A minibinder against a YbhB/YbcL family protein

The target was a YbhB/YbcL family Raf kinase inhibitor-like protein from Actinomycetota.

Target sequence: MQMKRIARNLATLVALSALVTACSRDGRDMSAPSPDQTQSIAIVTTVAETVGTGFSITTPWADGGAIDAMFTCTGGSVSPSITFSNIAPDVVSLAVSLVDETAGSAVHWIVANIDVTQPTLSENAVPAGAIQAINVAGTTGYHAPCAPAGETHTFRLTGYGLPQQLDLPDGTDSITLINAIELAALDTVSNTFVVAG

Starting minibinder sequence: DEEIIETIEAILNDKEEAEEAARKKIRPSEKYRKIFILLFLLLAQVDDPEIQEAIKEAAELIKKMMRGRAGLEEYKRFRELLRKIKEYLEQ

In silico complex, binder last:
């Protein structure tokens, strides 16, 4: 009952969260495309020495780089593997979101309630107990990145560390789930990739 | 509601902890994590937009505190918000 009411209240808050667009620009400026830069910056930019420092994700693409076609609409539409590292002791669940920043932050994928004891997403799978949102295509789960012919789109994958499980069902709408995640998350980390049409 | 009020009072009564955490930029005690979770649950039950916004702002400030990124101004604002939320709950 409380989680259903939380979901409804958070859905109302989504209209006010349209201002989250400004945060996307901030993230773009911080995600310079360089593998060497990413490694060095990740070590140097963590400031919480005793709690959650260096919260990071490992992805099958370089930050700001191209993604393998197997994960895109022109290839296999396979969801990528993702591994979380340096998880703070007060984090009990993990989440990810994937948005097309070039297309108004259209939501391609959200997964929540990933158990911190197995902090990985395998290719084309989600762990037991995890939930997924309805994506921009109106289906539950991964909607493969896609760019129209002649365009290059930038996608942002964000990892989140939460102090609680979310009491929301699989197939929750993307606005409700992302707002619950963003409200509850103590730690965030992201990188980007590009897709050329 | 009673657990939320008690936790708020515990935080407000320990001004010395707040000042030390703000100066040293360190994580505050576990009652801050506790109130964060309780405020998240409370938000679902509150229909007053002004109180909803106070809860959301308080939650954002706790996130900064839990990661050592809050100073004296953040702690002062947080204490103001907690008093407002407590007053609402005591009606």
């Amino acid at each position: 009952m409380q989680m259903k009411r939380i979901a409804r209240n958070l859905a109302t808050l989504v209209a006010l969260s349209a201002l989250v667009t400004a945060c996307s620009r901030d993230g773009r400026d911080m995600s310079a495309p360089s593998p060497d830069q990413t490694q060095s910056i990740a070590i140097v930019t963590t400031v919480a020495e005793t709690v959650g420092t260096g919260f990071s994700i490992t992805t099958p693409w370089a930050d700001g780089g191209a993604i393998d076609a197997m994960f895109t609409c022109t290839g296999g539409s396979v969801s990528p593997s993702i591994t979380f590292s340096n998880i703070a002791p007060d984090v009990v669940s993990l989440a990810v979101s994937l948005v097309d920043e070039t297309a108004g932050s259209a939501v391609h994928w959200i997964v929540a309630n990933i158990d911190v004891t197995q902090p990985t997403l395998s290719e084309n799978a989600v762990p037991a107990g995890a939930i997924q949102a309805i994506n921009v295509a109106g289906t539950t789960g991964y909607h493969a990145p896609c760019a129209p012919a002649g365009e290059t789109h930038t996608f942002r994958l964000t990892g989140y560390g939460l102090p609680q499980q979310l009491d929301l069902p699989d197939g929750t709408d993307s606005i409700t789930l992302i707002n619950a995640i963003e409200l509850a998350a103590l730690d965030t980390v992201s990188n980007t990739f590009v897709v050329a049409g | 509601d009673e657990e939320i009020i008690e936790t708020i009072e515990a935080i407000l009564n320990d001004k010395e902890e707040a000042e030390e955490a703000a100066r040293k930029k360190i994580r505050p005690s576990e009652k801050y994590r506790k109130i964060f979770i309780l405020l998240f649950l409370l938000l679902a039950q509150v229909d007053d937009p002004e109180i909803q916004e106070a809860i959301k702002e308080a939650a954002e400030l706790i996130k900064k505190m839990m990661r050592g990124r809050a100073g004296l101004e953040e702690y002062k604002r947080f204490r103001e918000l907690l008093r407002k939320i407590k007053e609402y709950l005591e009606q």

All structures and changes in binding described here were computed predictions, not measurements.

1. The predicted affinity conferred by F40Y+A44M trailed that of the starting design, which remained the template, the best design so far. In binder helix 3, F40 had rested against target Q164, L166, L183 and A184, whereas Y40 kept only L183. Binder A44 had lacked a steady partner, and M44 merely grazed target T176 and A180. The pose shifted, bringing binder I37 against target Q164 and binder L43 and A59 against target L183. A hydroxyl may have suited this largely nonpolar patch poorly, although neither replacement was tested alone.

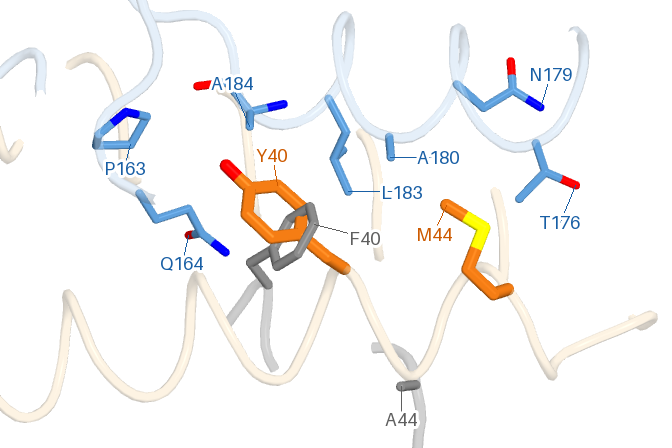
F40Y+A44M near target Q164, T176, A180 and L183, with old side chains in gray, new ones in orange and target residues in blue. The close-ups each come from a single predicted structure, whose polar contacts are dashed; a bond that most other predictions lack is treated as absent in the text.

2. The F36Y+F40R mutant, set against the template, was predicted to be a far weaker binder. Binder F36 had lain against target P163, A184 and L186, beside the patch covered by F40. The mutant could not be placed reliably, so its contacts were unknown. Adding a hydroxyl and a charge to a hydrophobic face plausibly made it costlier to withdraw from water.

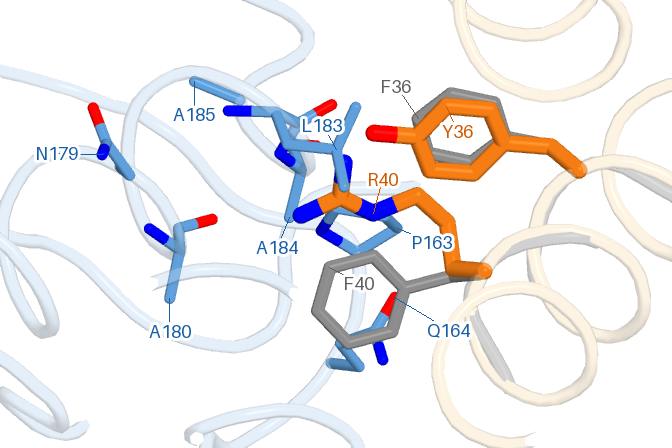
F36Y+F40R laid onto the template's pose, near target P163, Q164, L183 and A184.

3. When introduced into the template, F40L+A44L impaired predicted binding. In a shifted pose, binder L40 retained target L183 and A184 but lost Q164 and L166, while binder L44, like the alanine before it, found no lasting partner. The shorter reach of leucine at position 40 may have mattered in this setting, but its effect could not be separated from that of the added bulk at 44.

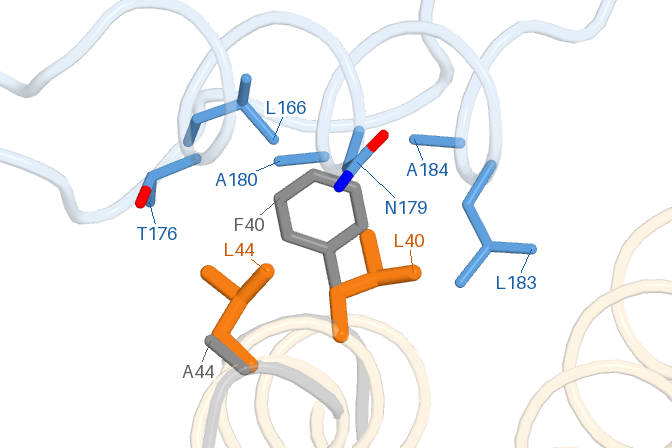
F40L+A44L near target L166, L183 and A184, with the template laid onto the new pose.

4. The computed affinity conferred by K63Y+R67I fell far below that of the template. In binder helix 4, K63 had donated hydrogen bonds to the backbone of target E182, L183 and A185, and R67 had formed salt bridges with target D90 and D187 while leaning on L186. No dependable pose emerged for the mutant. The replacements removed both positive charges facing these carbonyls and carboxylates, a likely reason for the large loss.

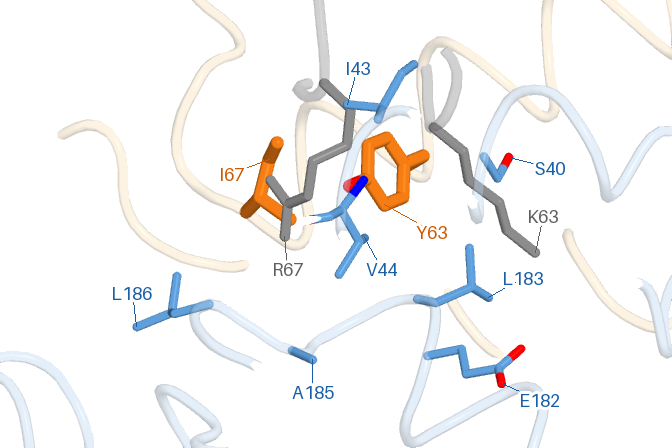
K63Y+R67I, shown with target residues including E182, L183, A185 and L186.

5. Compared with the template, the R33N+F36Y mutant was modelled as a weaker binder. Binder R33 had hydrogen-bonded to the backbone of target D90 and P163, whereas the shorter N33 made no persistent contact. Binder Y36 still met target P163, but exchanged packing against A184 and L186 for hydrogen bonds to the backbone of L183 and A184. As the pose moved, binder A59 reached target L183 and binder K63 lost its packing against target A185. The new hydrogen bonds apparently did not repay what was given up.

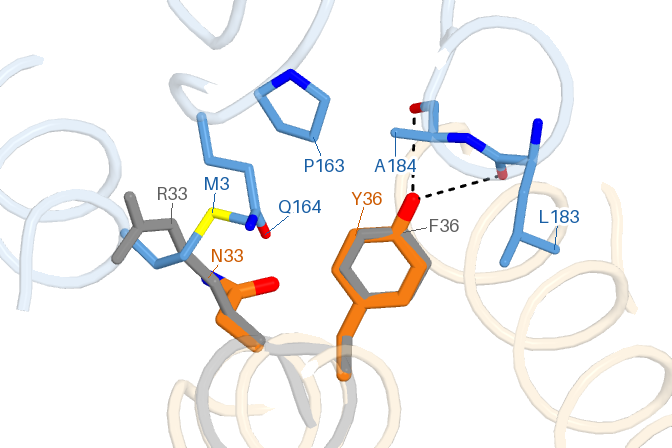
R33N+F36Y near target P163, Q164, L183 and A184, with the template laid onto the new pose.

6. Introducing I37Q improved predicted binding, and this mutant became the template. Binder I37 had brushed target P163 and Q164, and Q37 made only light contact with Q164, so the local contacts explained little. The pose shifted, however: binder F36 gained target Q164, and binder K56 and A59 settled against target L183. The salt bridge from binder R27 to target D90 was lost, as was the packing of binder K63 against target A185. An amide may have been a better neighbor than a branched hydrocarbon for the polar groups of the target loop.

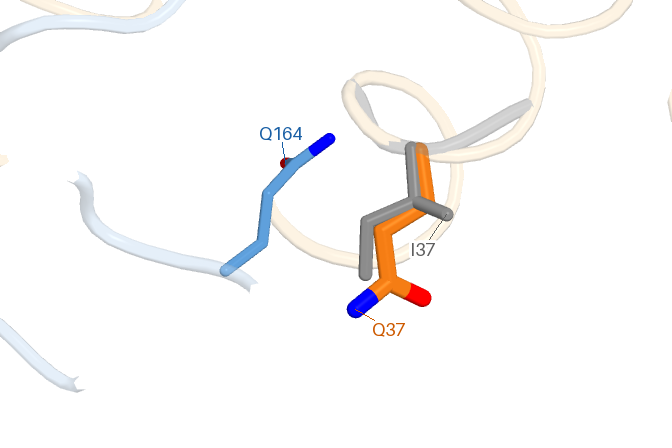
I37Q beside target Q164, with the preceding design laid onto the new pose.

7. The affinity predicted for E6R+L43Y trailed that of the new template. Binder position 6, in helix 1, had no steady contact with the target before or after. Binder L43 had only skimmed target L183, whereas Y43 lay against both N179 and L183 in a shifted pose. These contacts did not account for the decline, which could have arisen from the charge reversal, the tyrosine or their combination.

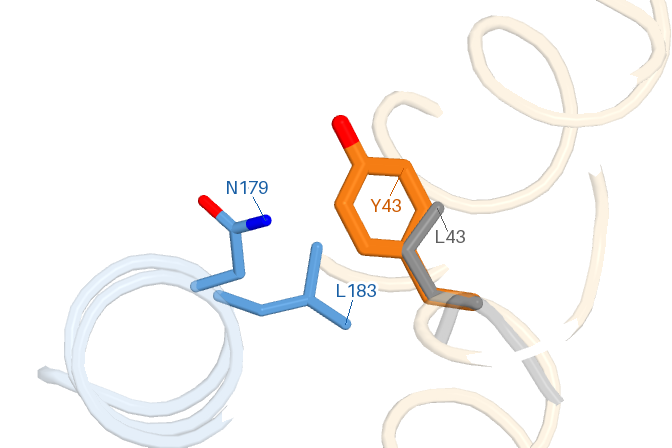
L43Y beside target N179 and L183, with the template laid onto the new pose.

8. The F36L+L43Y mutant, set against the template, was a stronger predicted binder, and both replacements were carried forward with I37Q. Binder Y43 again covered target N179 and L183. Binder L36 kept only target A184, where F36 had also met P163 and Q164. In the adjusted pose, binder F40 left target A184 and gained L166 and L168, and binder R33 gained a backbone hydrogen bond to target Q164. Since L43Y had also appeared in the unfavorable mutant 7, the smaller residue at 36 may have let the helix seat the tyrosine better, though the absence of E6R was another possible explanation.

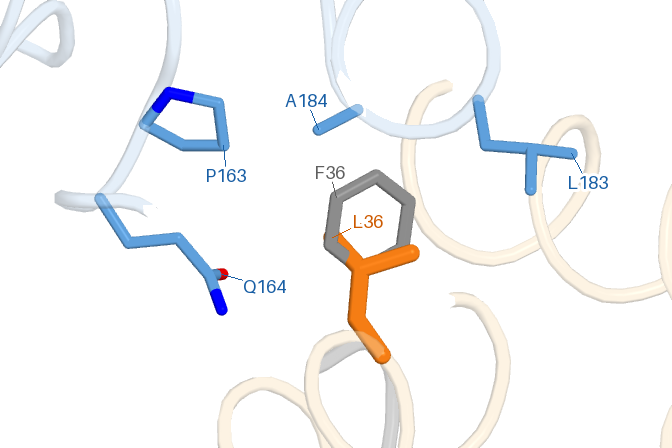
F36L near target P163, Q164, L183 and A184, with the preceding design laid onto the new pose.

9. When introduced into this template, K63Y severely impaired modelled binding. Binder K63 had hydrogen-bonded to the backbone of target E182, L183 and A185 and lain along A184 and L186. This site was the end of a target helix, where exposed carbonyls generally welcome an ammonium group. The mutant adopted a different pose, with binder Y63 just touching target V51 and T53, which suggested that the lysine had helped fix the binder's position.

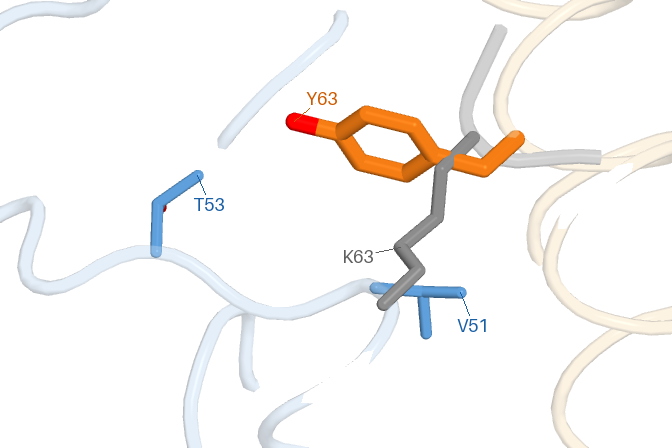
K63Y with target V51 and T53, the template being laid onto the new pose.

10. The predicted affinity conferred by K63G lagged far behind that of the template. Binder G63 made none of the lysine's hydrogen bonds and only grazed target L186, and binder M66 lost its contact with target P163. Because both a bulky ring and the removal of the side chain were costly, the likeliest common cause was loss of the lysine's own interactions. Glycine may also have loosened helix 4.

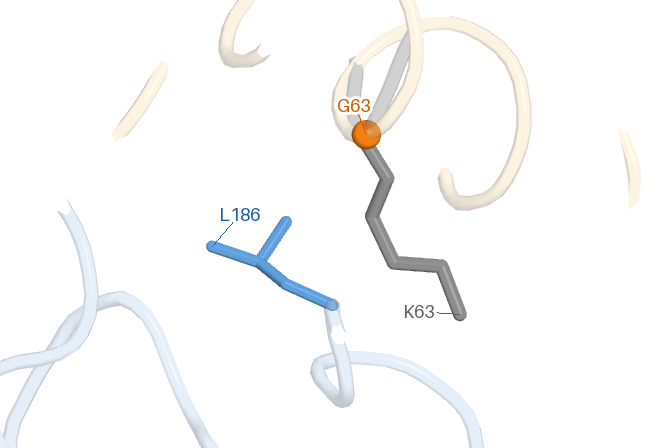
K63G beside target L186, with the template laid onto the new pose.

11. Relative to the template, the R33N+F40L mutant was computed to be a stronger binder, and it became the template in turn. Binder R33 had hydrogen-bonded to target P163 and Q164, whereas N33 only brushed Q164. Binder F40 had spanned target L166, L168, A180 and L183, whereas L40 sat against L183 and A184. The sparser contacts offered no clear reason for the gain. Each replacement had belonged to an unfavorable pair, in mutants 3 and 5, so their value probably depended on the accompanying replacement or on the surface now formed by binder L36, Q37 and Y43.

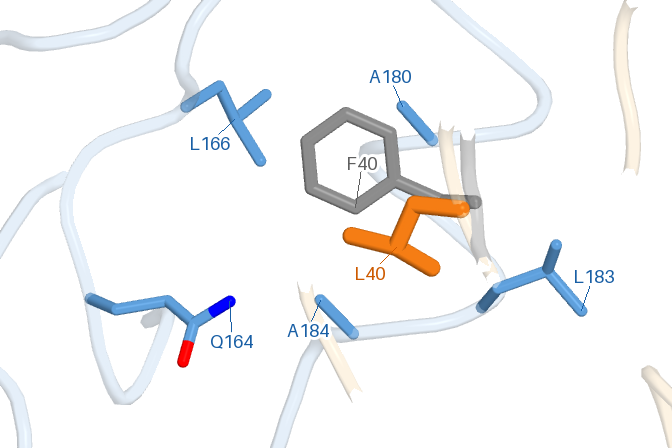
F40L near target Q164, L166, A180, L183 and A184, with the preceding design laid onto the new pose.

12. Introducing K24Y had essentially no effect on predicted binding, and it was not retained. The pose shifted, but neither lysine nor tyrosine at this position in binder helix 2 engaged the target steadily, consistent with a site outside the interface.

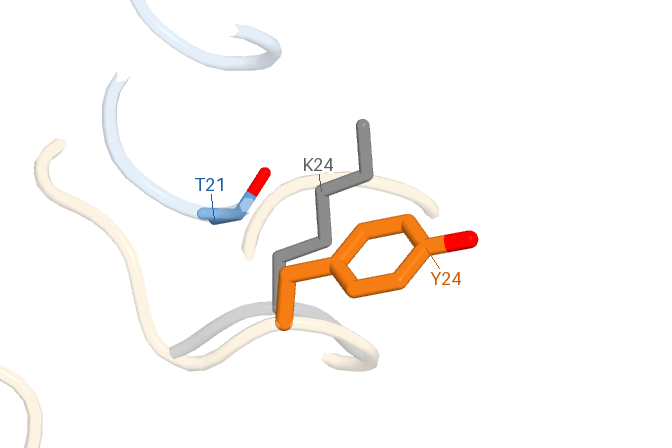
K24Y with target T21, the template being laid onto the new pose.

13. The expected affinity with E87G roughly equalled that of the template, which was kept. Position 87, in binder helix 5, had no stable target partner in either form. Although the pose moved, removing the carboxylate seemed to cost the interface little.

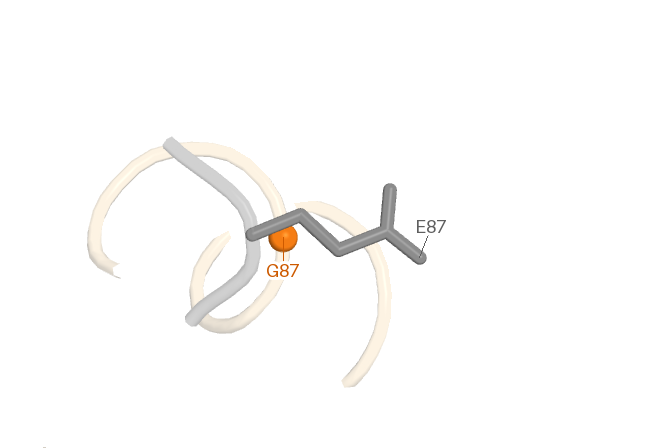
E87G, with no target residue close enough to be drawn.

14. The E20I mutant, set against the template, was predicted to be an approximately equivalent binder and was not adopted. Neither side chain at this site in binder helix 2 held a contact with the target, so the added hydrophobic surface presumably had nothing there to bury against.

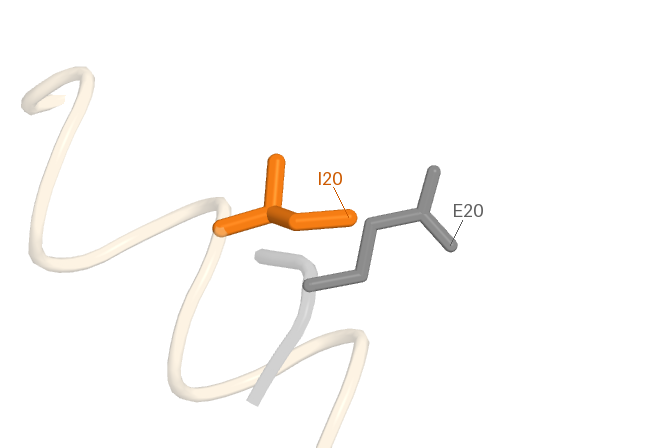
E20I, with no target residue near enough to appear.

15. When introduced into the template, K24Y+L41P impaired predicted binding. Binder position 24 again had no steady partner, and P41 lost the light contact that L41 had made with target D167 and L168. In the shifted pose, binder N33 gained a hydrogen bond to target Q164, but binder L36 and K63 lost their packing against target Q164 and L183, respectively. Since K24Y alone had been about neutral, the proline was the probable cause, perhaps because it lacks a backbone NH and distorted helix 3.

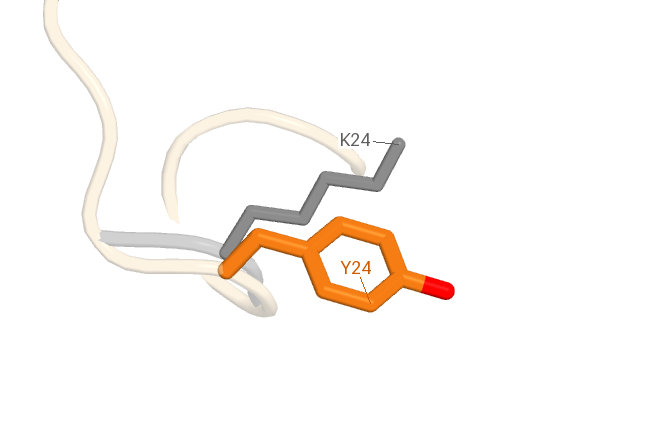
K24Y, with the template laid onto the new pose and no target residue close enough to be drawn.

The best design overall was mutant 11, carrying R33N+F36L+I37Q+F40L+L43Y. It was predicted to bind far better than the starting design, and its interface was modelled with confidence.

Final sequence: DEEIIETIEAILNDKEEAEEAARKKIRPSEKYNKILQLLLLLYAQVDDPEIQEAIKEAAELIKKMMRGRAGLEEYKRFRELLRKIKEYLEQ

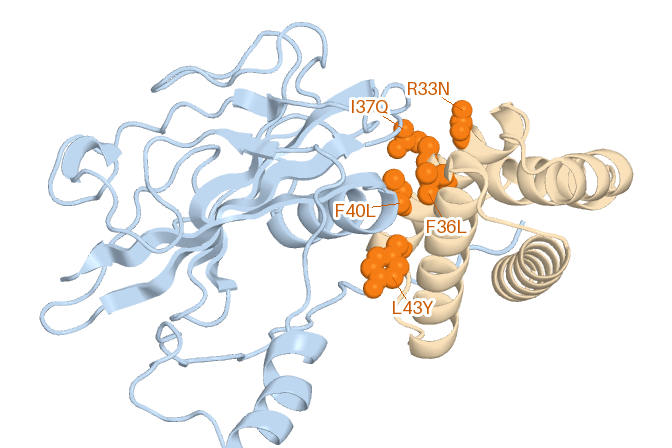
The final complex, with the target in pale blue, the binder in pale orange and the side chains that differ from the start as orange spheres.

The predictions favored a binder that combined positive charges on helix 4 with a largely hydrophobic face on helix 3. The clearest requirement was lysine at binder position 63, hydrogen-bonded to the backbone of target E182, L183 and A185. Nearby, binder R67 paired with target D90 and D187, although it was never replaced alone, and binder M66 covered target P163 and L186. Target L183 was the hydrophobic center, surrounded by binder L40, Y43, K56, A59 and K63. At the adjoining target loop, binder L36 and Q37 rested against Q164, and the binder glutamine hydrogen-bonded to the backbone of target Q165 and D167.

The favored binder side chains were thus an amide at 37 and, in combination, leucines at 36 and 40, tyrosine at 43 and asparagine at 33. The predictions disfavored replacing K63, the pairs that put tyrosine at 36 or tyrosine or arginine at 40, the pairs that enlarged A44, and probably proline within helix 3. Single replacements away from the interface, at binder positions 20, 24 and 87, brought no predicted benefit.